Editing a nanobody against bacterial holo-[acyl-carrier-protein] synthase

An arginine stands beside a proline on a helix of bacterial holo-[acyl-carrier-protein] synthase, within the surface this nanobody is modelled to cover. All structures and outcomes here are computed, not measured. Both chains are numbered sequentially, without antibody numbering.

Target: MIIGLGIDIVDIARLEAIYSRFGRRFLEKIFTPRELSVLPDNALSHIAGRFAAKEAAVKALGTGFSRGIGPQDIETLRNENGDPQLHFLQQAALRAQSLGVARGHLSISHERSVAAAVVVLEA

Starting nanobody: EVQLVESGGGVVQPGGSLRLSCAASGSISSDSVMAWYRQAPGKQRELVALINSKGKTYSADSVKGRFTISRVNAKDTVYLQMNSLRPEDTALYYCYMQKIKDLYGVDYWGQGTLVTVSS

This is the structural model for those sequences.
């Protein structure tokens, strides 16, 4: 049974402006250690897609980035087949468990100017 | 359950070197990320360096070129070689491990080892 759905679209140019101003300190606030360990250099569209995924995930949880839930509480990594996988940490994990989330589905798409992500949470 | 035990902290003069060690009670060879964090008095805990299971590393800009993280999976041990130490490197240094468990991630923290850089 579907218990959550979220979508988000990120303007890559706006994200580039934030990254240009704050540099790698921005990434360290948004991404988990595991996400940082696999980030390619100069991959702004990749970063935008991952950020959209985090936003979509917290929309699917029904909270947004609130109630102690921050971007580092949502982890998005690819499995061995290259498919994006969703993991919940800390306060996001508590929220997901309280909703009975057993499976999470994530899809990320990119275009020239935007990145989009969709999250579906199932019981 | 995994326990992380840090060692190698101490007092050094500016420009000195230290090597921190982190021994894990469980295997670190699978899809784990090992990292070092530090926390100075009155500051938030910050990432210092990390290394993934494939050996790829990342270091904070404040320590890049001076600190090197490494892992020896056969010994379940992670190291932080700290060179050209500065007073601002004074902090409690924590070993960290993150593992995947299905939909939910699991993280483990050590107790910390103190590094003091003073003249």
């Amino acid at each position: 049974m579907i218990i959550g759905l979220g979508i988000d679209i990120v303007d890559i140019a706006r994200l580039e402006a934030i990254y240009s101003r704050f540099g790698r300190r921005f990434l360290e606030k948004i991404f988990t250690p595991r996400e940082l360990s696999v980030l390619p250099d100069n991959a702004l569209s990749h970063i935008a897609g991952r950020f959209a995924a985090k936003e979509a995930a917290v929309k699917a949880l029904g909270t947004g980035f609130s109630r102690g839930i921050g971007p580092q509480d949502i982890e998005t990594l690819r499995n061995e087949n290259g498919d994006p996988q969703l993991h919940f940490l800390q306060q996001a994990a508590l929220r997901a468990q309280s909703l009975g989330v057993a499976r999470g589905h994530l899809s990320i798409s990119h275009e020239r100017s935007v990145a989009a992500a969709v999250v579906v949470l199932e019981a | 359950e995994v326990q992380l035990v840090e060692s190698g902290g101490g007092v050094v003069q500016p420009g000195g070197s230290l090597r921190l060690s982190c021994a894990a009670s469980g295997s670190i060879s699978s899809d784990s990320v090992m990292a070092w964090y530090r926390q100075a008095p009155g500051k938030q805990r910050e990432l210092v360096a990390l290394i993934n299971s494939k050996g790829k590393t990342y270091s904070a800009d404040s320590v890049k070129g001076r600190f090197t993280i490494s892992r020896v999976n056969a010994k379940d041990t992670v190291y932080l070689q700290m060179n050209s130490l500065r007073p601002e490197d004074t902090a409690l240094y924590y070993c960290y491990m993150q593992k995947i468990k299905d939909l939910y991630g699991v993280d483990y923290w050590g107790q910390g080892t103190l590094v003091t850089v003073s003249s």

Every edit is made to the binder, on the best design so far, called the current lead.

Problem: Binder Asp107, in CDR3, hydrogen-bonds to target Gln90. Is D107E predicted to be worth keeping?

Solution: Yes, predicted binding improves, and this becomes the current lead. Glutamate keeps the bond and packs against target Leu89 and Gln90, probably thanks to its extra methylene.

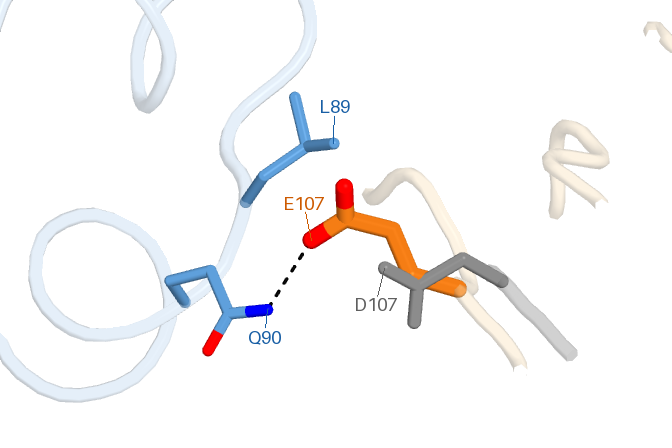
D107E beside target Leu89 and Gln90, with the old side chain gray, the new one orange and target residues blue. The close-ups each come from a single predicted structure, whose polar contacts are dashed; some don't hold up in repeat predictions, and the text doesn't count them.

Problem: Binder Leu103, in CDR3, pairs backbones with target Phe88 and packs against Phe88 and Val101. Is L103S harmful or helpful?

Solution: Harmful, by prediction, so leucine stays. Serine only grazes target His87, the backbone bond disappears, and binder Asp61 leaves target Arg24. A small polar group seems unable to hold the loop here.

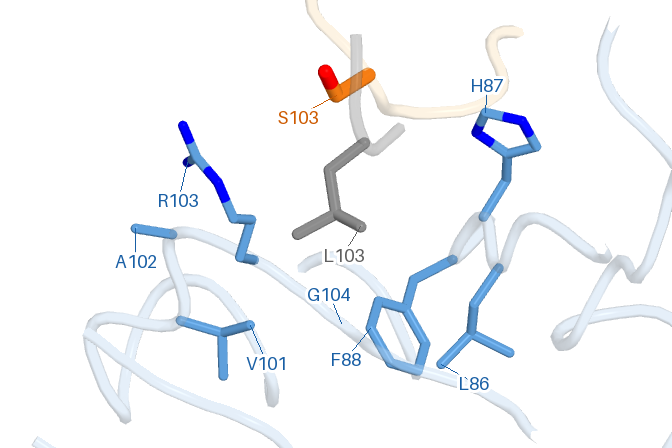
L103S with target His87, Phe88 and Val101.

Problem: Binder Glu107 rests on target Leu89 and Gln90 and hydrogen-bonds to the latter. Does predicted binding go down after E107Y?

Solution: Yes, so glutamate stays. Tyrosine touches Gln90 but loses the bond and the Leu89 contact. A rigid ring probably cannot place its polar group where a carboxylate sits.

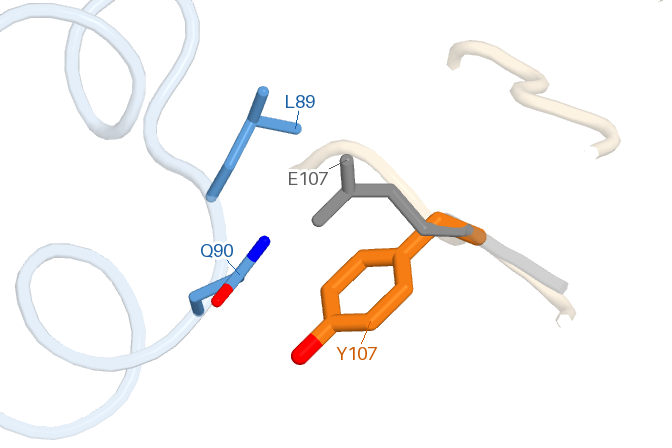
E107Y with target Leu89 and Gln90.

Problem: Binder Tyr58, in CDR2, lies against target Arg24, Glu28 and Leu36, hydrogen-bonding to Glu28. Is Y58A likely to make the binder stickier?

Solution: No, it is predicted to be far less sticky, and is dropped. No reliable bound arrangement emerges. Alanine is presumably too short to reach this patch.

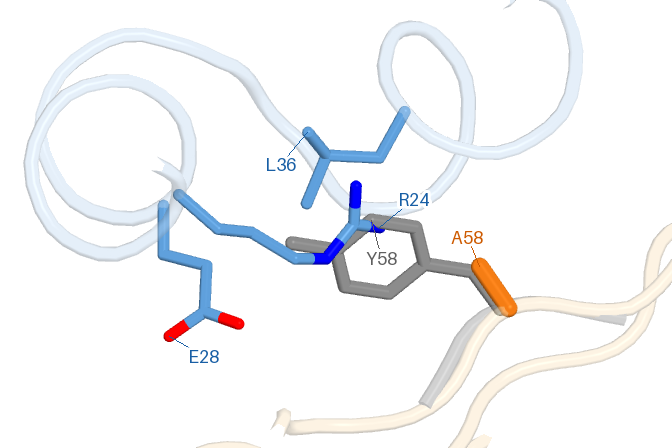
Y58A with target Arg24, Glu28 and Leu36.

Problem: Binder Tyr104, in CDR3, contacts target Phe88, Ala93 and Gln97 and hydrogen-bonds to the Val101 backbone. Would Y104L be worth adopting?

Solution: No, predicted binding declines sharply. The model cannot place this variant with confidence, so there are no new contacts to explain the loss.

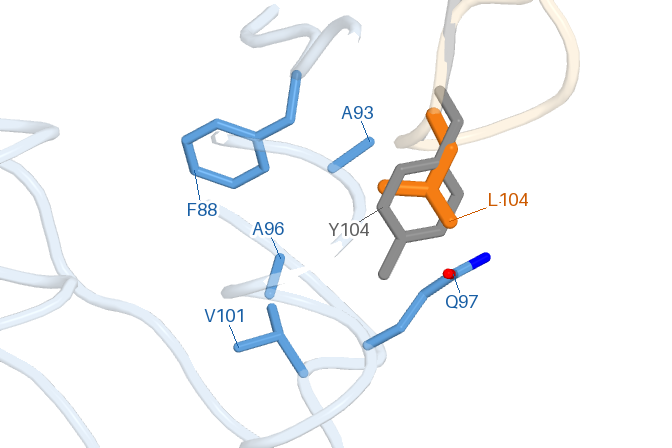
Y104L with target Phe88, Ala93, Gln97 and Val101.

Problem: Binder Tyr104 thus still lies between target Phe88 and the helix bearing Ala93 and Gln97. Is the smaller, polar Y104T harmful or helpful?

Solution: Very harmful, in the prediction, and tyrosine remains. Again the placement is uncertain. This lead may depend on tyrosine's packing or hydrogen bond, though neither trial shows which.

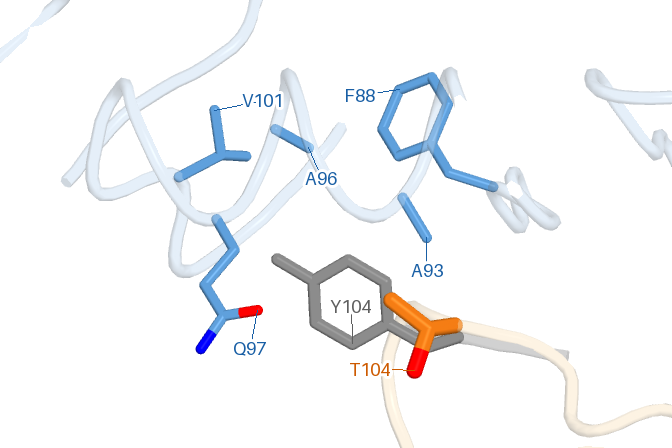
Y104T with target Phe88, Ala93, Gln97 and Val101.

Problem: Binder Ile100, in CDR3, packs against target Arg34 and His87. Does I100L lower predicted binding?

Solution: Yes, so isoleucine stays. Leucine touches the same two residues, leaving the drop unexplained by contacts. Isoleucine's branching near the backbone may suit the loop better.

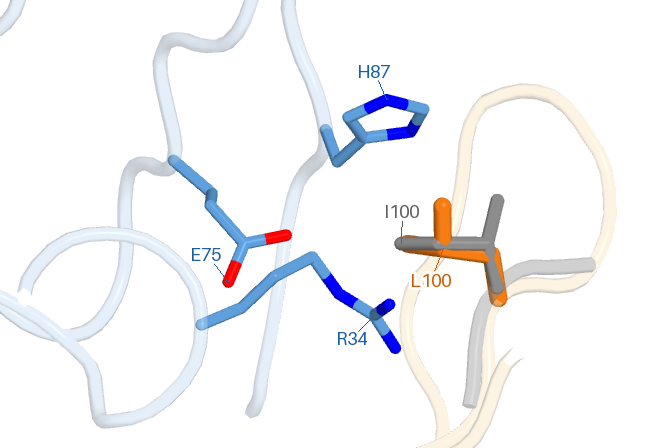
I100L with target Arg34 and His87.

Problem: Binder Lys56, in CDR2, only brushes target Ser37 and Val38. Is K56R likely to make the binder stickier?

Solution: Yes, it is predicted to be stickier, and joins the current lead. Arginine packs against Val38 and hydrogen-bonds to the target's Leu39 backbone. Its longer reach and multiple donors likely suit the carbonyls exposed at this helix end.

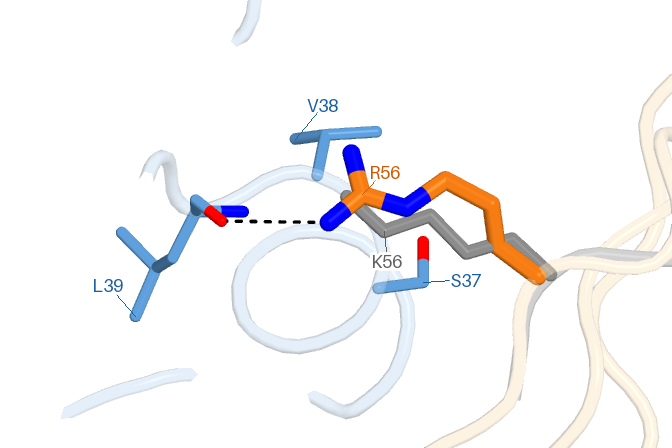
K56R with target Ser37, Val38 and Leu39.

Problem: Binder Leu103 still shares a backbone bond with target Phe88 and lies against Phe88 and Val101. Would L103V be worth adopting?

Solution: No, computed binding declines. Valine keeps that bond and touches target Phe88, Ala102 and Arg103, but misses Val101, while binder Gln98 loses its bond to the target's Arg34 backbone. Like serine, valine may be too short.

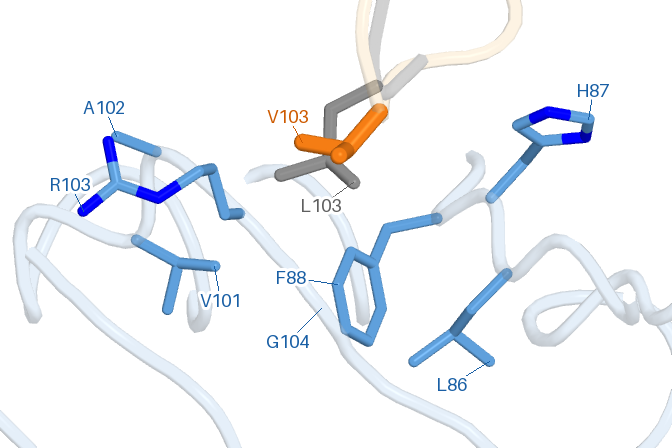
L103V with target Phe88, Val101, Ala102 and Arg103.

Problem: Binder Gln98, in CDR3, packs against target Arg34 and hydrogen-bonds to its backbone and to target Glu75. Is Q98E harmful or helpful?

Solution: Very helpful, by prediction, and it enters the current lead. Glutamate keeps the packing, forms a salt bridge with Arg34 and bonds to it through its own backbone. Binder Leu103 trades packing on target Phe88 for Ala102 and Arg103. The new charge pair probably outweighs repulsion from nearby Glu75.

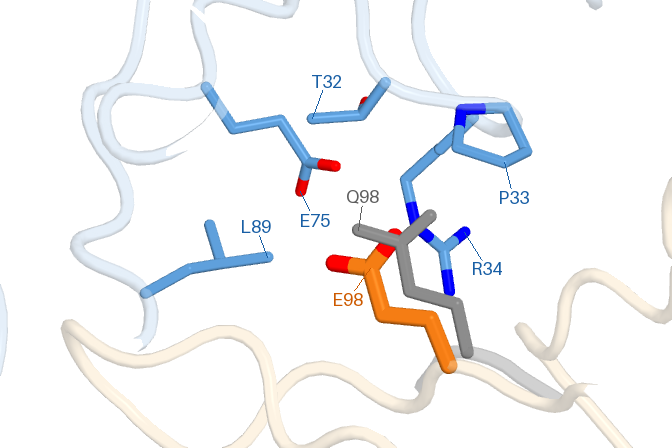
Q98E with target Arg34 and Glu75.

Problem: Binder Tyr58 still spans target Arg24, Glu28 and Leu36, with its bond to Glu28. Does predicted binding fall after Y58K?

Solution: No, it stays about level, and tyrosine is retained. Lysine gives up Glu28 and sits near the like charge of Arg24, but packs on Leu36 and hydrogen-bonds to the target's Leu36 and Leu39 backbones. Binder Ala35 and Gln44 gain contacts with target Pro33 and Lys29, respectively, while binder Arg56 loses packing on Ser37. Unlike alanine, lysine seems long enough to compensate.

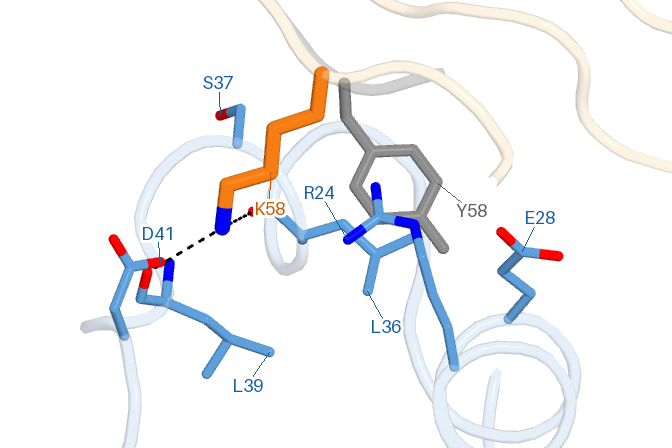
Y58K with target Arg24, Glu28, Leu36 and Leu39.

Problem: Binder Leu50, in CDR2, covers target Pro33, Leu36 and Ser37. Is L50S likely to make the binder stickier?

Solution: No, far less sticky is the prediction, so leucine stays. Serine finds no consistent partner. Binder Asp31 loses its salt bridge to target Arg34, Val33 its packing on Pro33, and Asn52 its bond to Ser37. Leucine's nonpolar bulk probably seats all these neighbors against the helix.

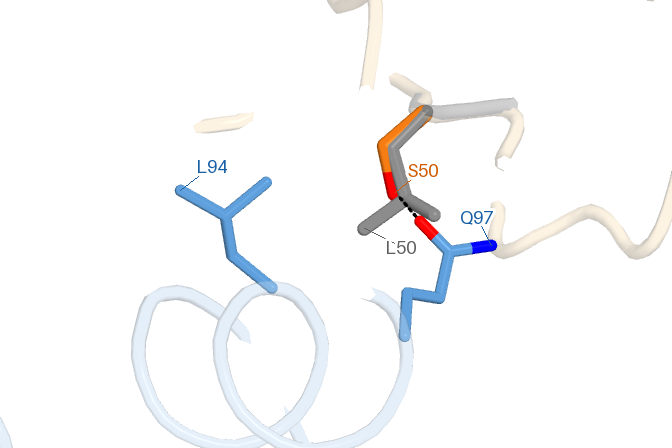
L50S with target Leu94 and Gln97, the previous binder laid onto the variant's pose.

Problem: Binder Asp31, in CDR1, meets target Arg34 through a salt bridge and a hydrogen bond from its own backbone. Would D31N be worth adopting?

Solution: Not especially; predicted binding barely changes, and aspartate stays. Asparagine keeps the backbone bond without the salt bridge. Perhaps binder Glu98 already satisfies the arginine's charge.

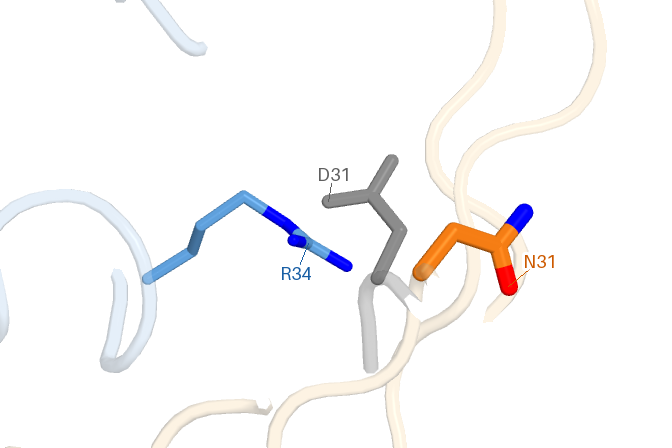
D31N with target Arg34.

Problem: Binder Tyr104 now packs against target Phe88, Ala93 and Gln97, without its earlier hydrogen bond. Is Y104I harmful or helpful?

Solution: Apparently neither, in the prediction, so tyrosine stays. Isoleucine retains only Ala93, while binder Ala35 gains target Pro33 and binder Asp31 loses its salt bridge. The contacts do not explain why isoleucine is tolerated when leucine and threonine are not. Those trials precede K56R and Q98E, so the current lead may simply depend less on this position.

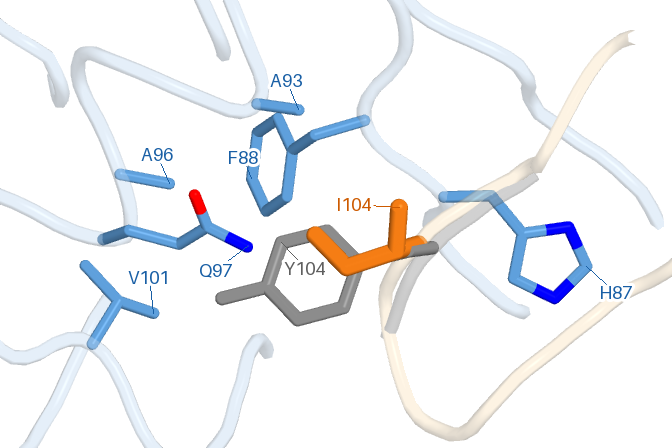
Y104I with target Phe88, Ala93 and Gln97.

Problem: Binder Glu98 packs against, hydrogen-bonds to and pairs charges with target Arg34, close to Glu75. Does predicted binding go down after E98W?

Solution: Yes, steeply, so glutamate stays. The model finds no trustworthy complex. Tryptophan removes the charge and is probably too bulky for a space that accommodates glutamine or glutamate.

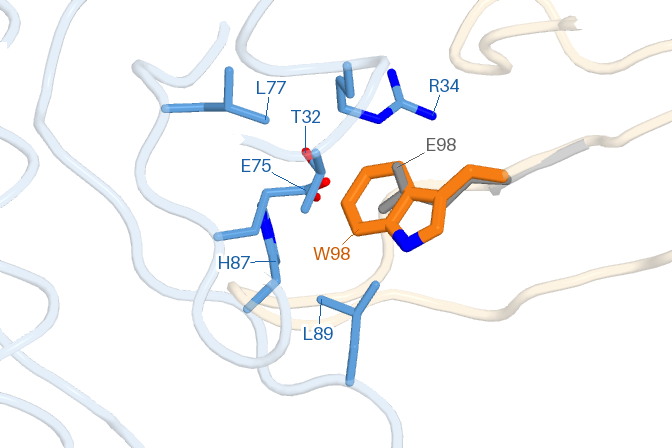
E98W with target Arg34 and Glu75, the variant laid onto the earlier design's pose.

The best design carries D107E, K56R and Q98E. It is predicted to bind far better than the start, with a confidently modelled interface.

Final nanobody: EVQLVESGGGVVQPGGSLRLSCAASGSISSDSVMAWYRQAPGKQRELVALINSKGRTYSADSVKGRFTISRVNAKDTVYLQMNSLRPEDTALYYCYMEKIKDLYGVEYWGQGTLVTVSS

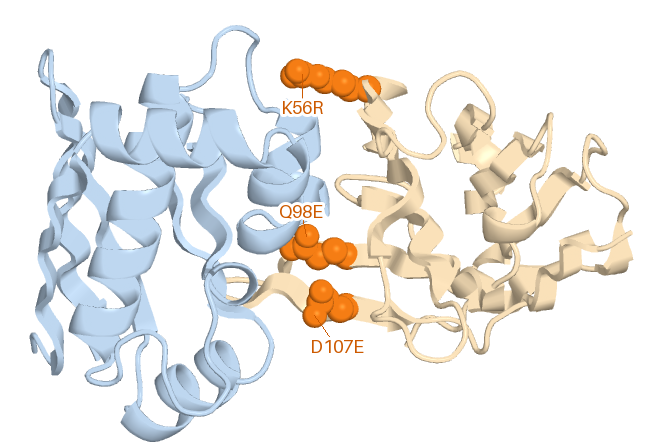
The final complex, target pale blue and binder pale orange, with side chains that differ from the start as orange spheres.

The predictions favor a binder that grips the target's Pro33 to Val38 helix, with glutamate at binder position 98 facing Arg34, leucine at 50 covering Pro33 and Leu36, and arginine at 56 reaching the backbone at the helix end. Position 58 appears to need a long side chain able to hydrogen-bond, whether tyrosine or lysine. A second negative charge at 31 seems optional.

Along target His87 to Gln90, they favor isoleucine at binder position 100, leucine at 103 with its backbone paired to Phe88, and glutamate at 107. Tyrosine is the safest choice at 104, although isoleucine matches it in the final design. They disfavor shortening binder residues 50, 58 or 103, leucine at 100, leucine or threonine at 104, and bulky rings at 98 or 107.